# Designing a helical minibinder against a DUF2958 domain

A tryptophan in a loop marks one end of this site, which continues past leucines and an isoleucine to a tyrosine on a strand, with acidic residues along the edges. The target is a DUF2958 domain-containing protein from Alphaproteobacteria, and the binder is a 91-residue miniprotein. Every structure and outcome here reflects how a prediction model sees the interface, and none comes from an experiment.

Target sequence: MQLVTAEILERLKLNNATKEGDHAPVVKFFTPWANATWLIVDIDKDDEDMMFGLCDLGLGEPELGYVLLSDLEDIRGPDDQHIERDLHFRGEHPISVYAHEARRARRVVAGD

Starting binder: MPSLRELRDRYLSGEADERLFEEILEVLESFDDPADFLREAERVKEEGERELIEAGEYSPAEIERAMAAVEFMFIIVYLAYKRREFDRRRR

Here is the predicted structure of the unmutated complex.
């Protein structure tokens, strides 16, 4: 499955153009075999590999930060599973709201 | 500082907490090149797989699940390292 489509890339770049804004995340990625989740807000205008968002690695410490798209595309789980995009996810709140709730819950709370 | 083999064994024994991941991160930071950490992690995973096969106490599915968990543990530490590296560059 393609993690970042042309449509998603365009939306991520638009958010990057107004970096000071408190944008809603555009897309959610997750590991089907584990507990890692990413809510991606923007992608760098000059480096389409450098994403920014709420990163929950499954360790109880969700944090805003950077992650490389190529790193996520290269990760594999059992039976050649890979990271997936949540097709049902809708970013209904600014990323700051998700980050606040995630800190309290010690995990990303989105789309469940 | 413990070896990646020792940290792998602690993880497989059920010690999968933040302290363990911090220790693995410290090992990663001791490498001049993070790619060398990933190569060592792969070697340690393959060694663990051979050890479980030789022990003869596990099904193929159990071994696959254990090795996938070990591989993912090293990968999420690598991702945490890269996030911290990007944060340092922003100062």
């Amino acid at each position: 499955m393609q993690l970042v489509t042309a449509e998603i890339l365009e939306r991520l770049k638009l958010n990057n153009a107004t970096k000071e804004g408190d944008h809603a995340p555009v897309v959610k990625f997750f590991t089907p075999w584990a507990n890692a989740t990413w809510l991606i807000v923007d992608i760098d205008k000059d480096d389409e590999d450098m994403m920014f968002g709420l990163c929950d690695l499954g360790l109880g410490e969700p944090e805003l930060g950077y992650v490389l798209l190529s790193d996520l595309e290269d990760i594999r789980g059992p039976d050649d599973q890979h990271i997936e995009r949540d097709l049902h996810f809708r970013g209904e709140h600014p990323i700051s709201v998700y980050a606040h709730e995630a800190r309290r819950a010690r995990r990303v709370v989105a789309g469940d | 500082m413990p070896s990646l083999r020792e940290l792998r064994d602690r993880y497989l024994s059920g010690e999968a907490d933040e302290r363990l991941f911090e220790e693995i991160l410290e090992v990663l930071e001791s490498f001049d090149d993070p790619a060398d950490f990933l190569r060592e992690a792969e070697r340690v995973k393959e060694e663990g797989e051979r050890e479980l096969i030789e022990a003869g106490e596990y099904s193929p599915a159990e071994i696959e699940r254990a090795m996938a968990a070990v591989e993912f543990m090293f990968i999420i530490v690598y991702l945490a390292y890269k996030r911290r590296e990007f944060d340092r560059r922003r100062r």

The binder lays helix 4 across the site, with helix 2 beside a target loop. All mutations are in the binder, and each mutant is built on the running best and compared with it.

## Phenylalanine 72 to tyrosine, arginine 83 to glycine, arginine 90 to tyrosine

All three sit on helix 4. Phe72 rests against the target's Thr31, Trp33 and Ala34, Arg83 forms a salt bridge with target Glu63, and Arg90 leans on target Tyr66.

The mutant underperforms badly in silico and has no reliable placement. Glycine removes a charge pair and tends to destabilize helices, making it a plausible cause, though either tyrosine could contribute.

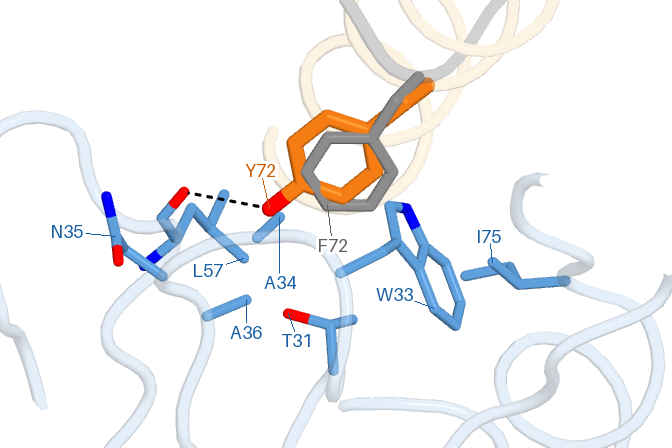
Phenylalanine 72 to tyrosine near target Thr31, Trp33 and Ala34, with the old side chain gray, the new one orange and target residues blue. Dashes in these pictures mark polar contacts in a single prediction; some don't hold up in repeat predictions, and the text doesn't count them.

## Aspartate 17 to asparagine

Asp17 lies in a binder loop and makes no lasting contact with the target. Removing its charge is predicted to be deleterious, and the docking becomes uncertain. The contacts offer no explanation.

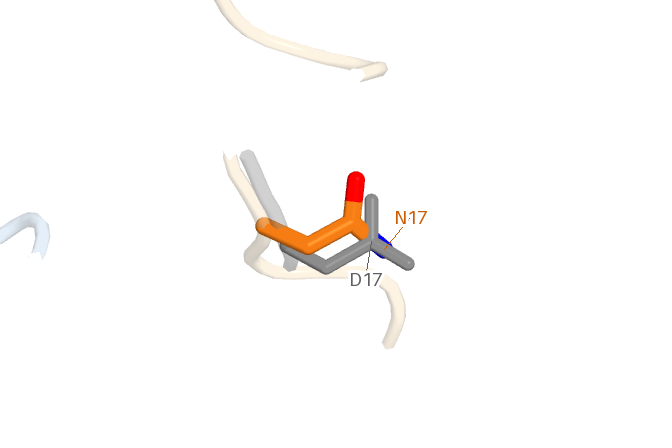
Aspartate 17 to asparagine, with no target residue near enough to draw.

## Arginine 65 to tyrosine

Arg65, on helix 4, has no consistent partner on the target. The mutation comes out neutral and is not kept. The new ring does meet target Pro78, a common pairing for aromatics, but this brings no evident benefit.

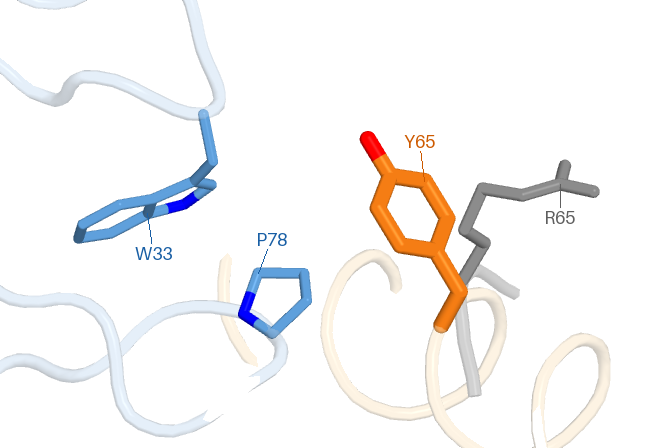
Arginine 65 to tyrosine beside target Trp33 and Pro78.

## Glutamate 18 to aspartate, alanine 80 to leucine, aspartate 87 to glutamate, arginine 90 to lysine

Glu18, on helix 2, pairs with the target's Arg106 and lies close to its like-charged Glu61. On helix 4, Ala80 grazes target Leu57, Asp87 grazes target Tyr66, and Arg90 rests on that same tyrosine.

Together the mutations are predicted to be deleterious, leaving the binder without a dependable position. A shorter acid at 18 might not reach its partner, but no single cause can be assigned.

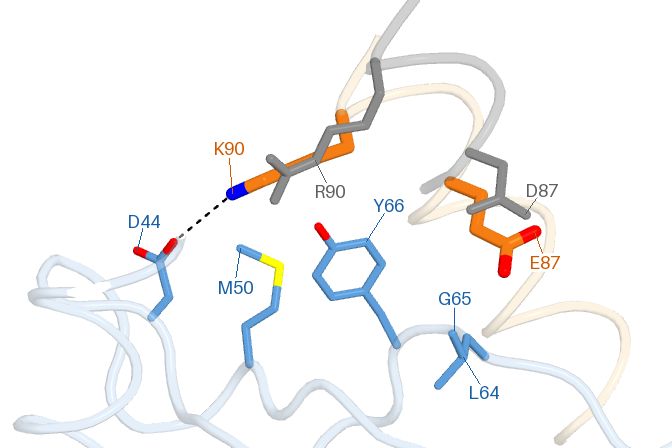
Arginine 90 to lysine and aspartate 87 to glutamate near target Asp44, Met50 and Tyr66.

## Arginine 65 to tyrosine, tyrosine 78 to valine, arginine 90 to methionine

Along helix 4, Arg65 lacks a steady contact, Tyr78 brushes target Asp71, and Arg90 lies against target Tyr66.

This mutant outperforms the start in silico and becomes the running best. Tyr65 meets target Pro78, Val78 has no regular partner, and Met90 offers target Tyr66 a flexible, nonpolar side chain. Since Tyr65 alone is neutral, the gain probably involves the other mutations or the combination.

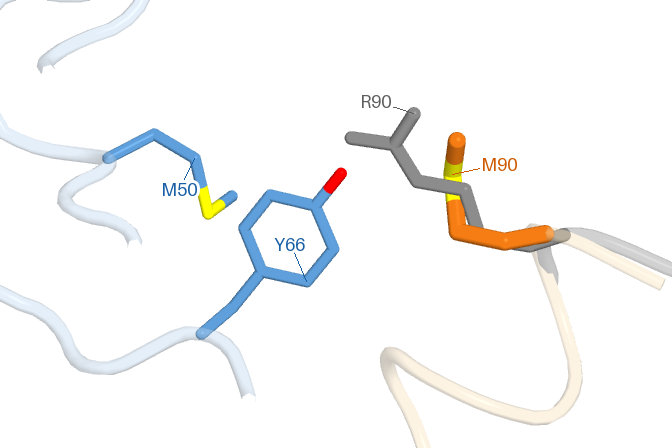
Arginine 90 to methionine beside target Met50 and Tyr66.

## Aspartate 17 to asparagine

In the new running best, the loop residue Asp17 still has no steady target contact. Here the mutation is predicted to be neutral and is set aside. Asn17 finds no partner either, while binder Ile76 loses touch with target Leu57. The earlier penalty appears to depend on the surrounding sequence.

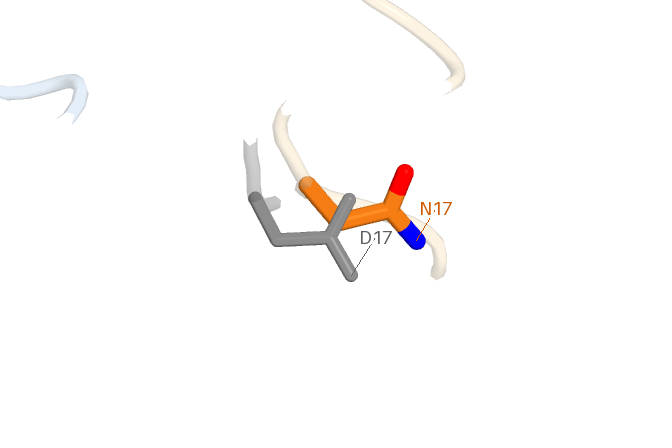
Aspartate 17 to asparagine, with no target residue within drawing distance.

## Aspartate 17 to asparagine, isoleucine 76 to leucine, alanine 80 to leucine, aspartate 87 to serine

Asp17 remains free of the target. On helix 4, Ile76 contacts the target's Leu57 and Leu59, Ala80 only just reaches its Leu57, and Asp87 skims its Tyr66.

The prediction is beneficial, and all four mutations carry forward. Leu76 and Leu80, a helical turn apart, both press on target Leu57, while Asn17 and Ser87 make no stable contacts. Better burial of that leucine may help, as may shedding two negative charges against an acidic target.

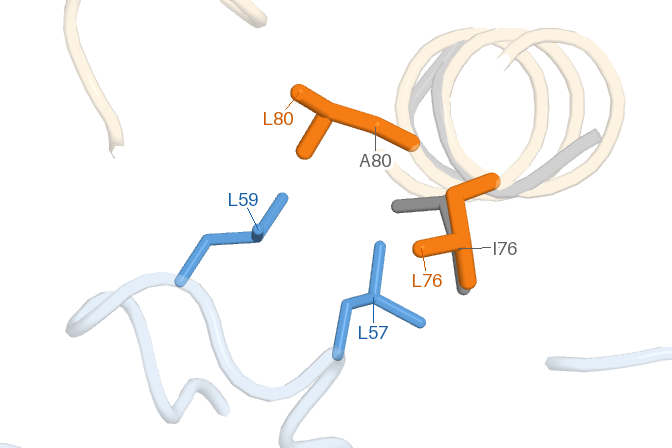
Isoleucine 76 to leucine and alanine 80 to leucine beside target Leu57 and Leu59.

## Glutamate 18 to glutamine, phenylalanine 72 to asparagine, leucine 76 to lysine

Glu18 has a salt bridge to target Arg106. Phe72 nestles among the target's Thr31, Trp33, Ala34 and Ile75, and Leu76 covers target Leu57.

The set is predicted to be strongly deleterious, with no convincing arrangement of the complex. Putting polar and charged groups against nonpolar surfaces is the likely cost, although the charge pair at 18 also goes.

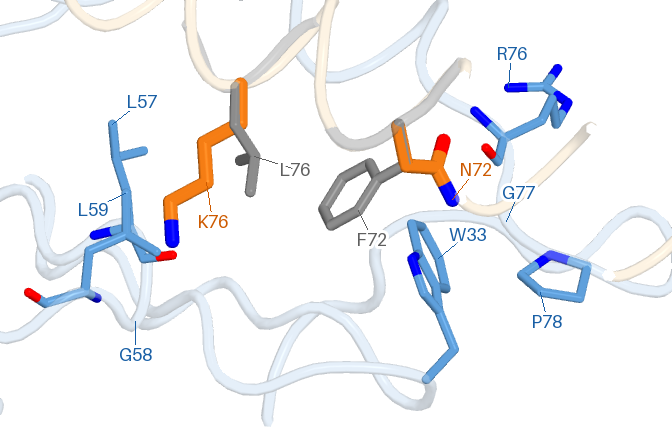
Phenylalanine 72 to asparagine and leucine 76 to lysine, overlaid on the earlier design's pose near target Trp33, Leu57 and Leu59.

## Tyrosine 65 to phenylalanine, leucine 76 to alanine, leucine 79 to phenylalanine, leucine 80 to isoleucine

On helix 4, Tyr65 sits on target Pro78, and all three leucines touch target Leu57. Leu79 also reaches the target's Asp71 and Ile75.

In silico, the mutant underperforms by a wide margin. Ala76 and Ile80 still touch target Leu57, but Phe79 does not, and Phe65 only grazes the target's Trp33 and Pro78. Binder Phe72 trades target Trp33 for Ala36, and binder Arg83 loses a hydrogen bond to the backbone of target Cys55. Every replacement is nonpolar, which suggests that shape matters here as well as hydrophobicity.

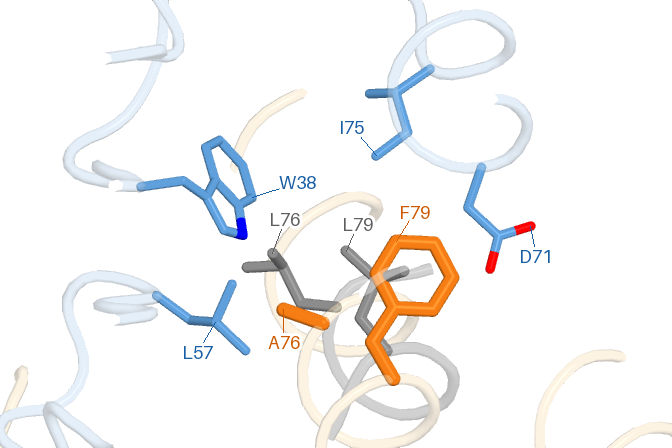
Leucine 79 to phenylalanine and leucine 76 to alanine near target Trp38, Leu57, Asp71 and Ile75.

## Isoleucine 75 to alanine

The binder's Ile75, on helix 4, faces the target's own Ile75. Trimming it is predicted to be beneficial, giving a new running best. Ala75 keeps the contact, so a methyl group seems sufficient. It may ease crowding, and alanine also favors a helix more than isoleucine does.

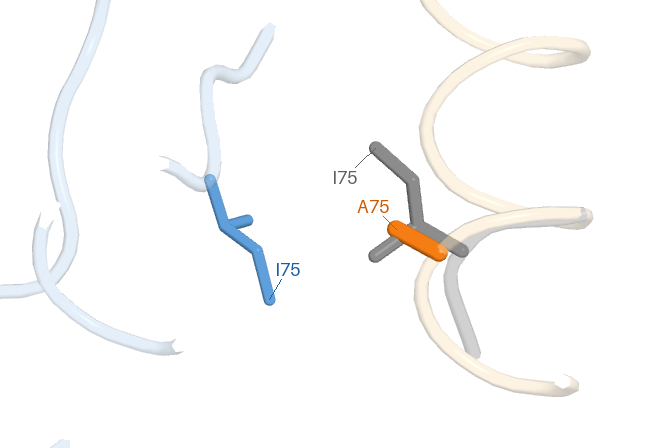
Binder isoleucine 75 to alanine opposite target Ile75.

## Arginine 19 to aspartate, phenylalanine 21 to leucine, tyrosine 65 to glutamate, phenylalanine 72 to alanine

On helix 2, Arg19 has no regular partner and Phe21 contacts target Leu59. On helix 4, Tyr65 meets target Pro78 and Phe72 lies against the target's Trp33 loop and Ile75.

This mutant falls far behind in silico and cannot be placed with confidence. It removes three aromatic contacts while adding negative charge. Losing the broad contact of Phe72 is a reasonable suspect, though not an isolated one.

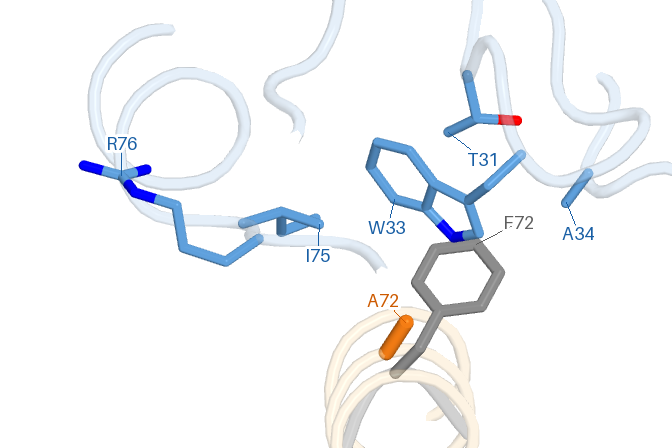
Phenylalanine 72 to alanine near target Thr31, Trp33, Ala34 and Ile75.

## Phenylalanine 86 to tyrosine

Phe86, late in helix 4, sits among the target's Met50, Tyr66 and Leu68. The mutation is predicted to be neutral, so phenylalanine stays. Tyr86 keeps the same neighbors, suggesting that the ring does the work and the hydroxyl is simply tolerated.

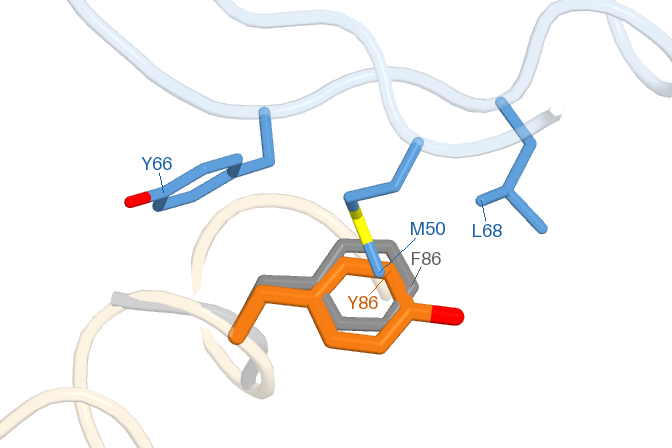
Phenylalanine 86 to tyrosine among target Met50, Tyr66 and Leu68.

## Alanine 16 to valine

Ala16, in a binder loop, lightly touches target Leu59. Valine outperforms it in silico and joins the running best. Val16 brushes the target's Gly58 as well as Leu59, while binder Arg83 comes away from target Cys55 and Gly65. A little more cover for the loop may help, but such faint contacts do not clearly explain the gain.

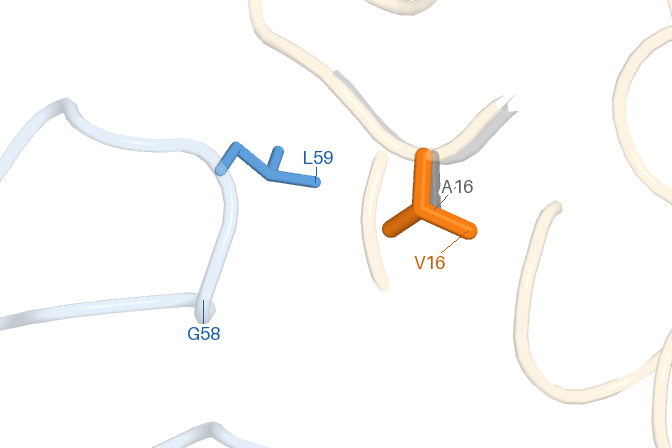
Alanine 16 to valine beside target Gly58 and Leu59.

## Phenylalanine 21 to leucine

Phe21 reaches from helix 2 to target Leu59. The smaller side chain is predicted to be deleterious and is dropped.

Leu21 still touches target Leu59, but the backbone hydrogen bond between that residue and binder Glu18 disappears, as does the contact of binder Leu80 with target Leu57. Binder Arg83 regains target Cys55 and Gly65, apparently without compensating. The ring probably helps seat the binder against this loop.

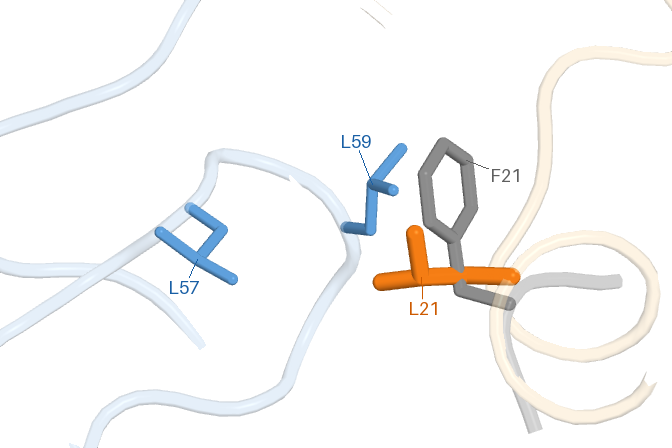
Phenylalanine 21 to leucine beside target Leu57 and Leu59.

## Arginine 19 to glutamate, tyrosine 65 to arginine, methionine 90 to arginine

Arg19 has no steady target contact, Tyr65 rests on target Pro78, and Met90 on target Tyr66.

The computed effect is neutral, and the running best stands. Glu19 finds no partner, both arginines preserve the existing contacts, and Arg90 adds a salt bridge to target Asp44. Binder Arg83 also returns to target Gly65. The ends of the contact strip seem permissive, although opposing effects could be cancelling.

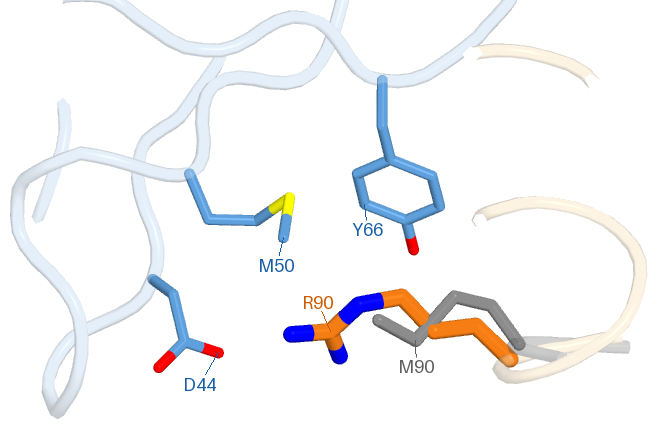
Methionine 90 to arginine near target Asp44, Met50 and Tyr66.

## Tyrosine 65 to threonine, leucine 79 to phenylalanine, lysine 82 to tyrosine

Tyr65 contacts target Pro78, Leu79 fits among the target's Leu57, Asp71 and Ile75, and Lys82 forms a salt bridge with that aspartate.

The predicted effect is severely deleterious, and no trustworthy docking emerges. Two rings in mid-helix may crowd the interface, and the salt bridge is forfeited. Both mutants carrying Phe79 fare very poorly, but neither tests it alone.

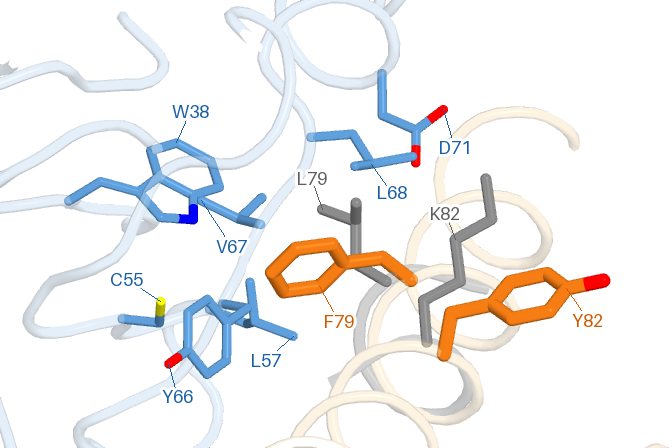
Leucine 79 to phenylalanine and lysine 82 to tyrosine, overlaid on the earlier design's pose near target Leu57, Leu68 and Asp71.

## The resulting design

The best design overall is the one completed by alanine 16 to valine. It also carries Asn17, Tyr65, Ala75, Leu76, Val78, Leu80, Ser87 and Met90. It far outperforms the start in silico, and its interface is modelled with confidence.

Final binder: MPSLRELRDRYLSGEVNERLFEEILEVLESFDDPADFLREAERVKEEGERELIEAGEYSPAEIEYAMAAVEFMFALVVLLYKRREFSRRMR

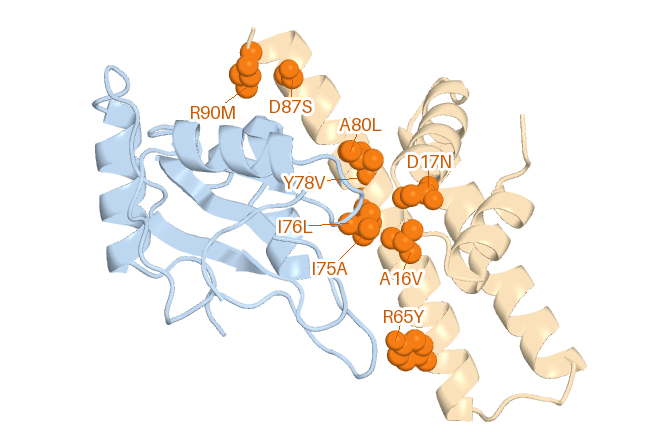
The final complex, with the target pale blue, the binder pale orange and side chains that differ from the start as orange spheres.

## What this target wants

The predictions favor a closely fitted nonpolar stripe along helix 4: Phe72 against the target's Trp33 loop, leucines at 76, 79 and 80 around target Leu57, and phenylalanine or tyrosine at 86 against target Met50, Tyr66 and Leu68. Binder position 75 does better as alanine than as isoleucine. At the target's Leu59 loop, single mutations support phenylalanine over leucine at binder position 21 and valine over alanine at 16.

The favored design flanks this stripe with positive charges, pairing Lys82 with target Asp71 and Arg83 with target Glu61 and Glu63. Binder positions 65 and 90 look more flexible, accepting long side chains that lie on target Pro78 and Tyr66.

The predictions argue against shrinking Phe21. They also disfavor replacing Phe72, placing lysine or alanine at 76, enlarging Leu79, and removing the charge at 82 or 83, although those warnings rest on combined mutations and are less certain position by position.